Student: What are the two sequences?

Tutor: The target is the beta sliding clamp from Verrucomicrobiota, possibly only one domain of it: MQCEIVRTSFLEALNLAQSVVGSRTTLPILNNVLLDADPSGKLSLFASDLQTTLQLRIDAEVKEAGRTTLPARRLFAIAKEVAAKELTLTTNEKEESTLIGGRSSFRLFGMPANDYPTPPALSDSPSFCIPESVFVRLLRRTAYAMSNDEMRYVLHGELICWKGARLTVVATDGKRLALMESPVSEEAEEEIQGVVPARSITELLRILSEEEEKKVAIWLESNRLLLQSERIVFSSKLVDGKYPNYRAAIPQEGSEKIYIPRETFLSALRRVSIVAGEKLVPVRLHFQKDELELLCSSAEIGEAKETVPIRYGGEQIRAAFNVVYLMEPLRESSADEIALQLREASGPCVFKDEEAFLYVVMPMRNA

The starting design is a 77-residue minibinder: NLFVYFIIYYIEMIIGANLSLEEMKEELRERLEQFRKHGYKLTPEDAEELREMLKEITSDDEEIEEFIEVFKEYVNQ

Backbone model:
């Protein structure tokens, strides 16, 4: 294998690939990235941790086609530090590579490409297509609600549900629920769903752009998800297990809506929570005509109070919440105003905005 | 049923509050009554799911069965 590549392109590709390479593998070759120089003038990088895979392609001047694997993190560090515009990569039959950039020369010991996991094959027909920006929004608006409890492993991920011509993304930790929907290009013959692991969600949010309007193709299969864009192919195994019936947790009632300016509410929550100390304490909300009062206190720091103007004409309501569970959906929303539905201090609170987003949060007891 | 997870969350808060057993049961009834008012329907299967999840948060079998008895007042309501 012999090719010449632009350093900055290689660096960018290695940065994404090394993230998939995990830091605690028992198979030494999985610390490496698969490199494949194609006669068409492309260098493919492929990384796998056996659960999540990423394939990228960059432009290259290919003098001799071939494949090898090289240590991903070391290769990234070299590409970062070398002061040349272009790099030359040459590999012999012993899987020894020479990487040259300007005055710098590195000899690297690799492993055979044939011992590396095979990149996934894509069928001709994806399940559906969706704008990359929209798919990122679906994930970002819900990802914070995933469980971190590894004992409840099916909640350590996001449910992706394809039903009709709609895609629904759901996350919950059993204390709150975040859900967002979007239309997709194809109608499902039957409902198909799967849980994408939290690690794969994290990698997707690193790789994909909320500013990219081009569509991605998605294969939602029984045991894996694949995603293809112009530059990447991503795959993830799905979590084995049954996701809880989240629809049962969505209140059926239509209580009077409370309209709250999003940025004002988020900023007020951030300020009053300063006094929470090391131990998480509730924020107390008092809803009254056109005014919301926030109170937070701790024994070690003190008390904070703030009022927010709102649109509300109903009965007074007092409820207490984990402040983080309020701030997270507000932080990820772009709406000017949110709609909140809360009937009583011990019942569910529902957040909605002008997008197809739904959030259910349970209040704390001492309201 | 995700709804059972919300009940577990509330029971964890109740247990941490140093209440008498009768006070804990009354607070659980109050929460379950709100769920009934919102149209949630509870099944015998939900009670069994709750029992299994309660074993994760307390080792007091008597306490578990007392919470299950309260929960069963709302099954098929």

Student: Where do they meet?

Tutor: The binder's first helix lies against a largely nonpolar patch that includes target Leu177, Pro244, Ala249 and Met362. Its second helix reaches the target loop from Arg343 to Pro348, and target Arg152 and Arg365 offer positive charges. All structures and binding changes here come from a computational model, not from measurement.

Student: The first step is p.Asn1Ala + p.Leu2Ser. What is the net effect on binding?

Tutor: A large predicted loss. Binder Asn1 only grazes the target, but Leu2, at the start of helix 1, nestles against target Thr172, Leu177, Pro244, Tyr246 and Ala249, with a backbone hydrogen bond to Asn245. The variant has no reliable pose. Small, polar serine probably cannot fill that pocket, though the mutations aren't tested separately. The starting sequence remains the working design.

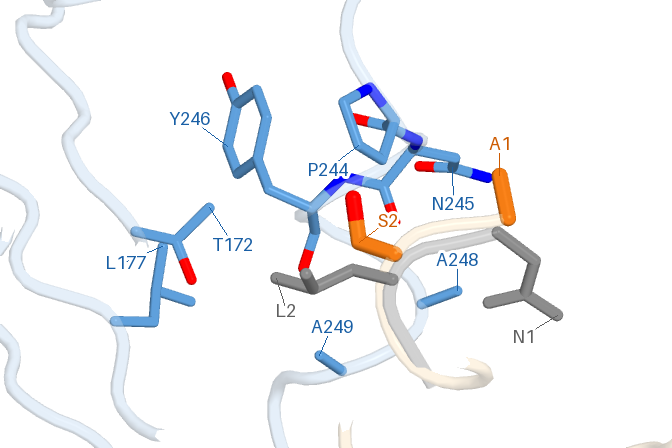
Binder mutations p.Asn1Ala + p.Leu2Ser, overlaid on the earlier pose near target Leu177, Pro244 and Tyr246, with old side chains gray, new ones orange and target residues blue. Dashes in these pictures mark polar contacts in a single prediction; a bond that most other predictions lack is treated as absent in the text.

Student: Suppose I say p.Leu2Ile + p.Tyr9Lys would impair recognition of the target. True?

Tutor: True, the predicted impairment is severe, and the model cannot place the variant with confidence. Isoleucine is nonpolar but branches nearer the backbone, so it may fit Leu2's pocket poorly. Binder Tyr9 rests on target Lys175 and Met362, where lysine would put like charges together. Either could be responsible, and neither is kept.

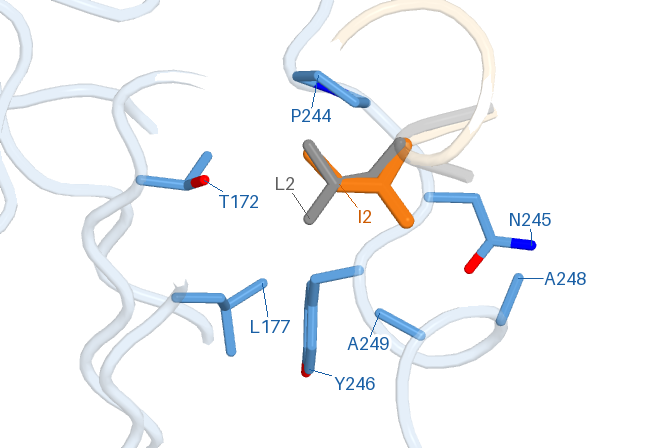
Binder p.Leu2Ile beside target Thr172, Leu177, Pro244 and Tyr246.

Student: Does p.Phe6Asn + p.Leu19Trp outperform the working design?

Tutor: No, it is predicted to underperform badly, again without a dependable pose. Binder Phe6, in helix 1, covers target Gly174, Lys175, Ala249, Val360 and Met362, while Leu19, in a loop, hardly reaches Arg365. Losing the aromatic ring is the likelier cause, though bulky tryptophan could contribute. Both are dropped.

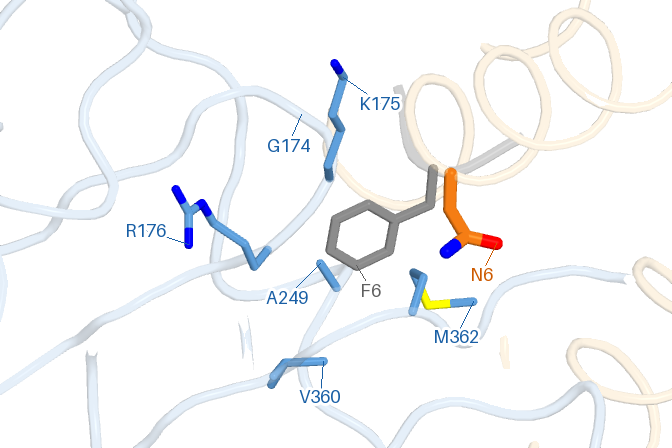
Binder p.Phe6Asn, overlaid on the earlier pose near target Gly174, Lys175, Val360 and Met362.

Student: What is the net effect of p.Met13Gln + p.Phe35Tyr?

Tutor: A predicted gain. Like the methionine before it, binder Gln13 lies against target Met364 and Arg365, but its amide adds a hydrogen bond to the Arg365 backbone. In helix 2, Tyr35 keeps phenylalanine's contact with target Met362 and gives up Pro348. The new bond may explain the gain, but the credit belongs to the pair, which enters the working design.

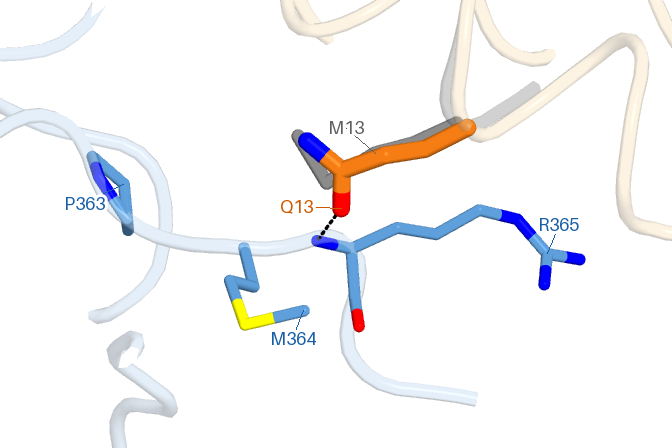
Binder p.Met13Gln beside target Pro363, Met364 and Arg365.

Student: True or false: p.His38Asp + p.Glu56Gln would impair recognition.

Tutor: False; predicted recognition stays steady. Binder His38, in helix 2, touches target Arg343, Gly347 and Pro348 and hydrogen-bonds to Glu344. Aspartate trades these for a salt bridge with Arg343. In helix 3, Gln56 loses glutamate's salt bridge with target Arg152. The changes may cancel, or both may matter little. The working design stands.

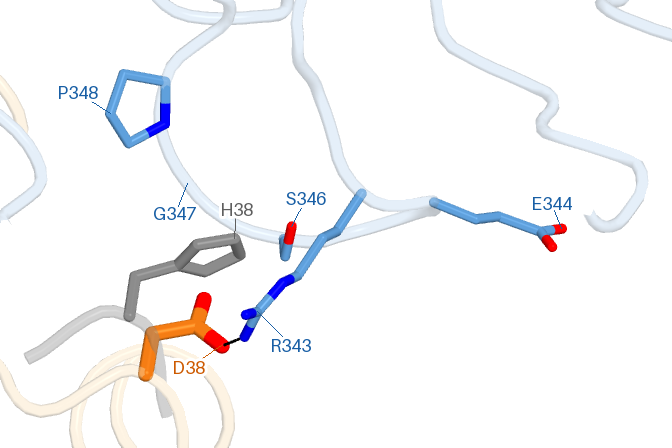
Binder p.His38Asp beside target Arg343, Glu344 and Pro348.

Student: Does p.Glu27Gln + p.Arg31Lys bind better than the working design?

Tutor: No, the model expects weaker binding. In helix 2, binder Glu27's salt bridge with target Arg365 becomes a neutral hydrogen bond. Lys31 stays against target Ser346, as arginine does, and bonds to its backbone. The lost charge pairing plausibly outweighs that addition, though it isn't isolated. Neither mutation is kept.

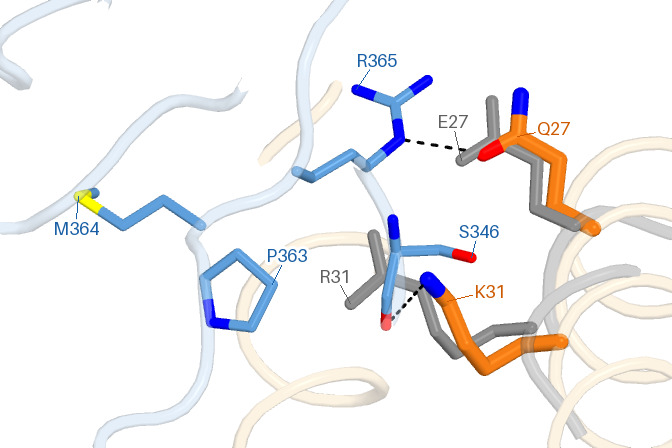
Binder p.Glu27Gln + p.Arg31Lys near target Ser346 and Arg365.

Student: How does p.Phe3Pro change binding overall?

Tutor: It gives a predicted net gain. Binder Phe3 merely brushes target Ala249, whereas proline settles against Ala248 and Ala249. Proline disrupts the middle of a helix but often suits its first turn, so it may steady helix 1 while fitting these small side chains. It joins the working design.

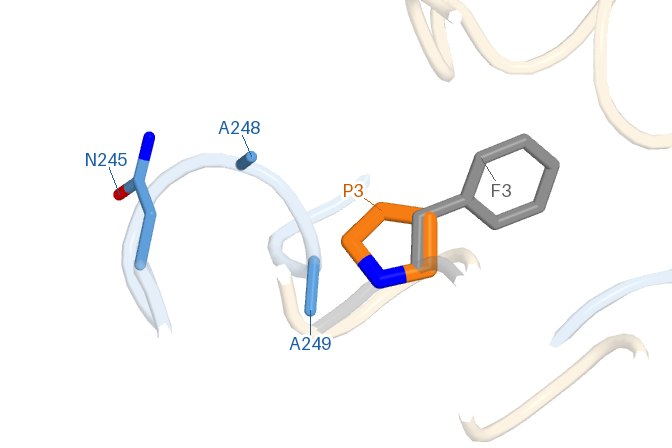
Binder p.Phe3Pro beside target Asn245, Ala248 and Ala249.

Student: Would it be true to say p.Gln34Ala impairs recognition?

Tutor: No, recognition is predicted to improve. Binder Gln34, in helix 2, touches target Glu344 and Ser346; alanine keeps only Ser346. Elsewhere, binder Arg31 gains a hydrogen bond to the backbone of target Pro363, Leu2 gains contact with Pro244, and His38 reaches Pro251 while losing its bond to Glu344. Perhaps a small, helix-favoring residue lets its neighbors seat better. Ala34 is carried forward.

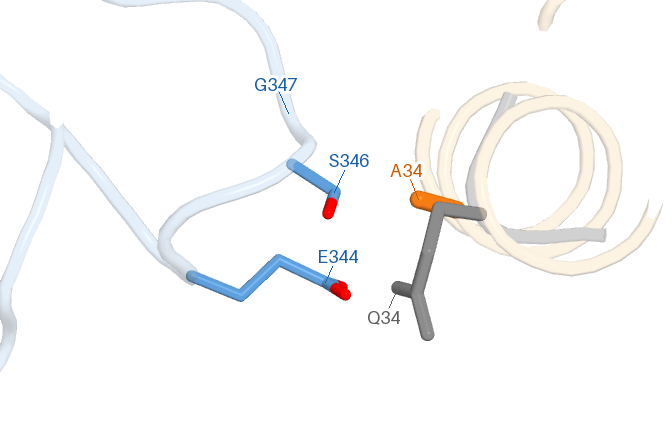
Binder p.Gln34Ala beside target Glu344, Ser346 and Gly347.

Student: Does p.Lys37Arg + p.His38Asn outperform this working design?

Tutor: No, they perform alike in the model. Binder Arg37 forms a salt bridge with target Glu344 in place of lysine's backbone hydrogen bond to Arg343. Asn38 loses histidine's contact with target Pro251, but keeps Arg343, Pro348 and a backbone bond to Gln252, and hydrogen-bonds to Glu344. These look like even trades, and the pair is set aside.

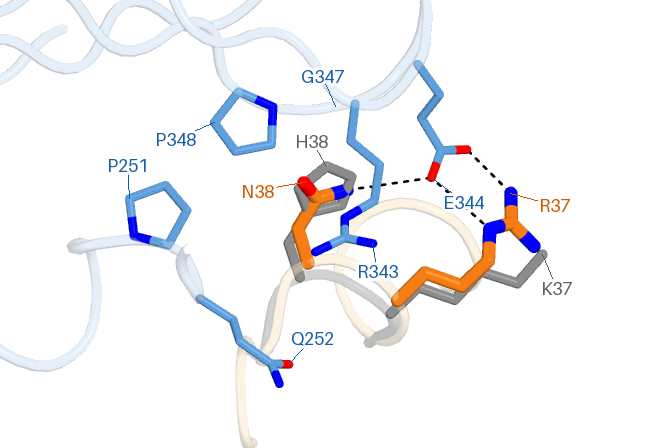
Binder p.Lys37Arg + p.His38Asn near target Gln252, Arg343, Glu344 and Pro348.

Student: What is the net effect of p.His38Asn alone?

Tutor: Essentially none is predicted. Binder Asn38 gives up packing against target Pro251 and Glu344 but holds Arg343, Pro348 and the Gln252 backbone bond, which needs no particular side chain. Binder Ala34 and Tyr40 pick up contacts with target Glu344 and Pro348, respectively, possibly compensating. His38 stays.

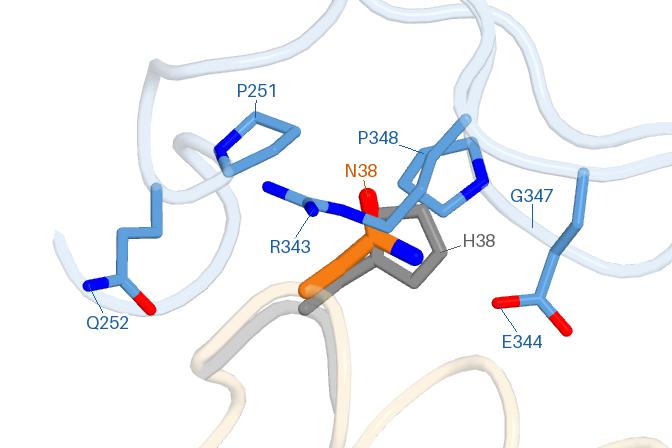
Binder p.His38Asn beside target Pro251, Gln252, Arg343 and Pro348.

Student: Try this statement: p.Tyr10Phe + p.His38Asn would impair recognition.

Tutor: Not true; computed recognition holds steady. In helix 1, binder Phe10 leans on target Arg365 just as tyrosine does, suggesting that the hydroxyl is dispensable. Asn38 makes the same contacts as in the previous step. The working design is unchanged.

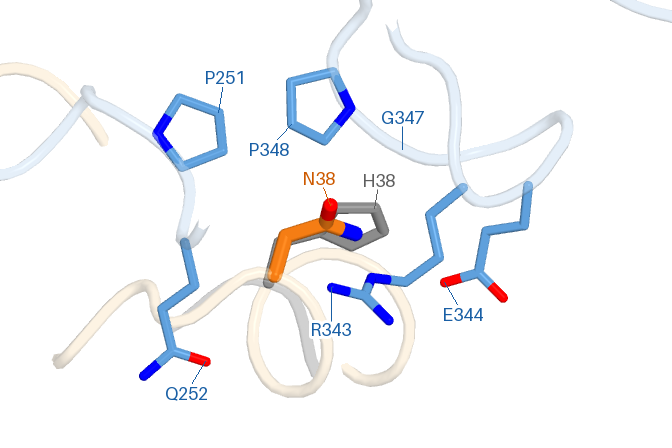
Binder p.His38Asn, from the variant with p.Tyr10Phe, near target Gln252, Arg343 and Pro348.

Student: Does p.His38Asn + p.Glu63Leu beat the working design?

Tutor: No, their predicted binding is similar. Binder position 63, in helix 4, has no lasting target contact as glutamate or leucine, and Asn38 again holds target Gln252, Arg343 and Pro348. Neither mutation is adopted.

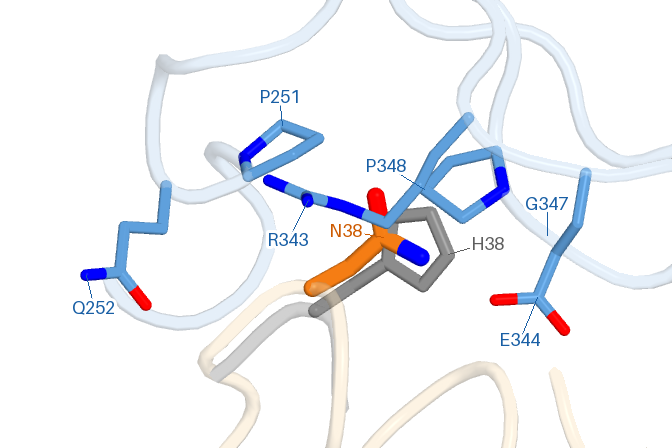
Binder p.His38Asn, from the variant with p.Glu63Leu, near target Gln252, Arg343 and Pro348.

Student: What net change comes from p.Tyr5Glu + p.Tyr10Phe?

Tutor: None to speak of, by prediction. Binder Tyr5, in helix 1, lies against target Arg152, Leu155, Gly174 and Pro244. Glutamate retains Gly174 and forms a salt bridge with Arg152, which may offset the lost packing, including some at binder Leu2 and Pro3. Phe10 still rests on target Arg365. Both tyrosines stay.

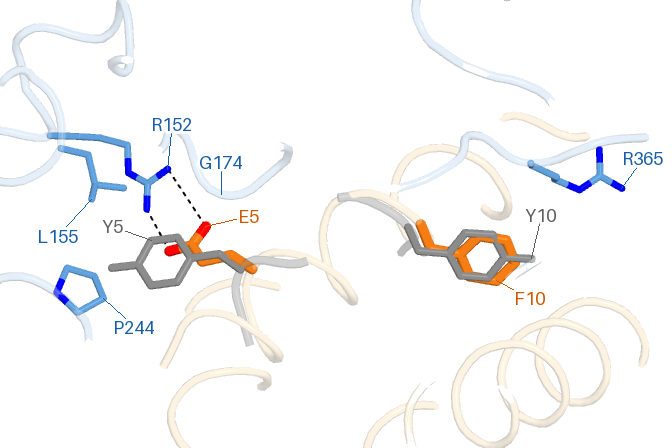
Binder p.Tyr5Glu + p.Tyr10Phe near target Arg152, Leu155, Gly174 and Arg365.

Student: Is it true that p.Lys37Arg alone would impair recognition?

Tutor: No, it is expected to stay level. Binder Arg37 keeps the backbone bond to target Arg343 and adds a salt bridge with Glu344, while His38 loses Pro251. If exposed to water, such a bridge may be worth little. Lys37 stays.

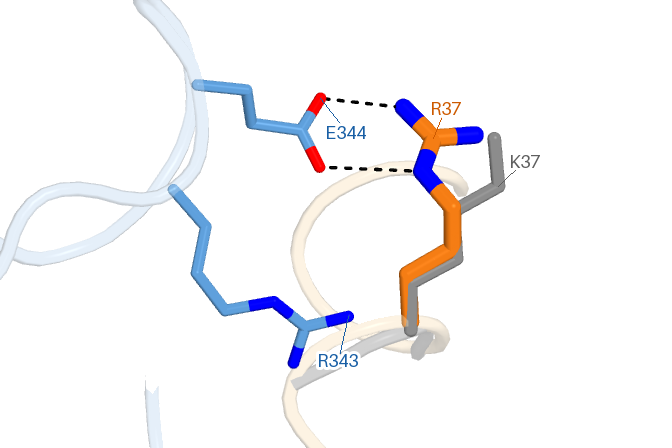
Binder p.Lys37Arg beside target Arg343 and Glu344.

Student: Which design is best overall?

Tutor: The one carrying p.Phe3Pro + p.Met13Gln + p.Gln34Ala + p.Phe35Tyr, with a confidently modelled interface and far better predicted binding than the start: NLPVYFIIYYIEQIIGANLSLEEMKEELRERLEAYRKHGYKLTPEDAEELREMLKEITSDDEEIEEFIEVFKEYVNQ

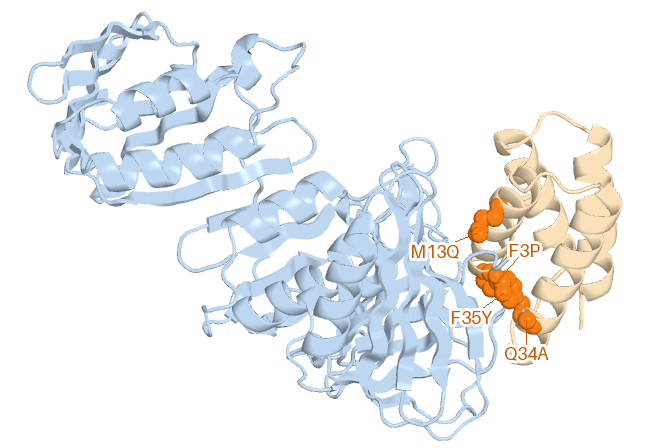
The final complex, with the target pale blue, the binder pale orange and side chains that differ from the start as orange spheres.

Student: So what does this target want from a binder?

Tutor: The predictions favor a nonpolar face on helix 1: binder Leu2 in the pocket by target Leu177, and aromatic Phe6 and Tyr9 against Lys175 and Met362. Avoid small polar substitutes at 2 and 6, and be wary of Ile2 or Lys9, though that evidence comes from paired mutations.

They also favor compact residues at binder positions 3 and 34, namely proline against target Ala248 and Ala249 and alanine beside Ser346. Gln13, bonding to the target's Arg365 backbone, is favored together with Tyr35 on Met362. Keep binder Glu27, whose charge pairs with Arg365, along with Arg31. Binder positions 5, 10, 37 and 38 tolerate the alternatives tried, but new salt bridges at 5, 37 and 38 bring no predicted gain in those variants.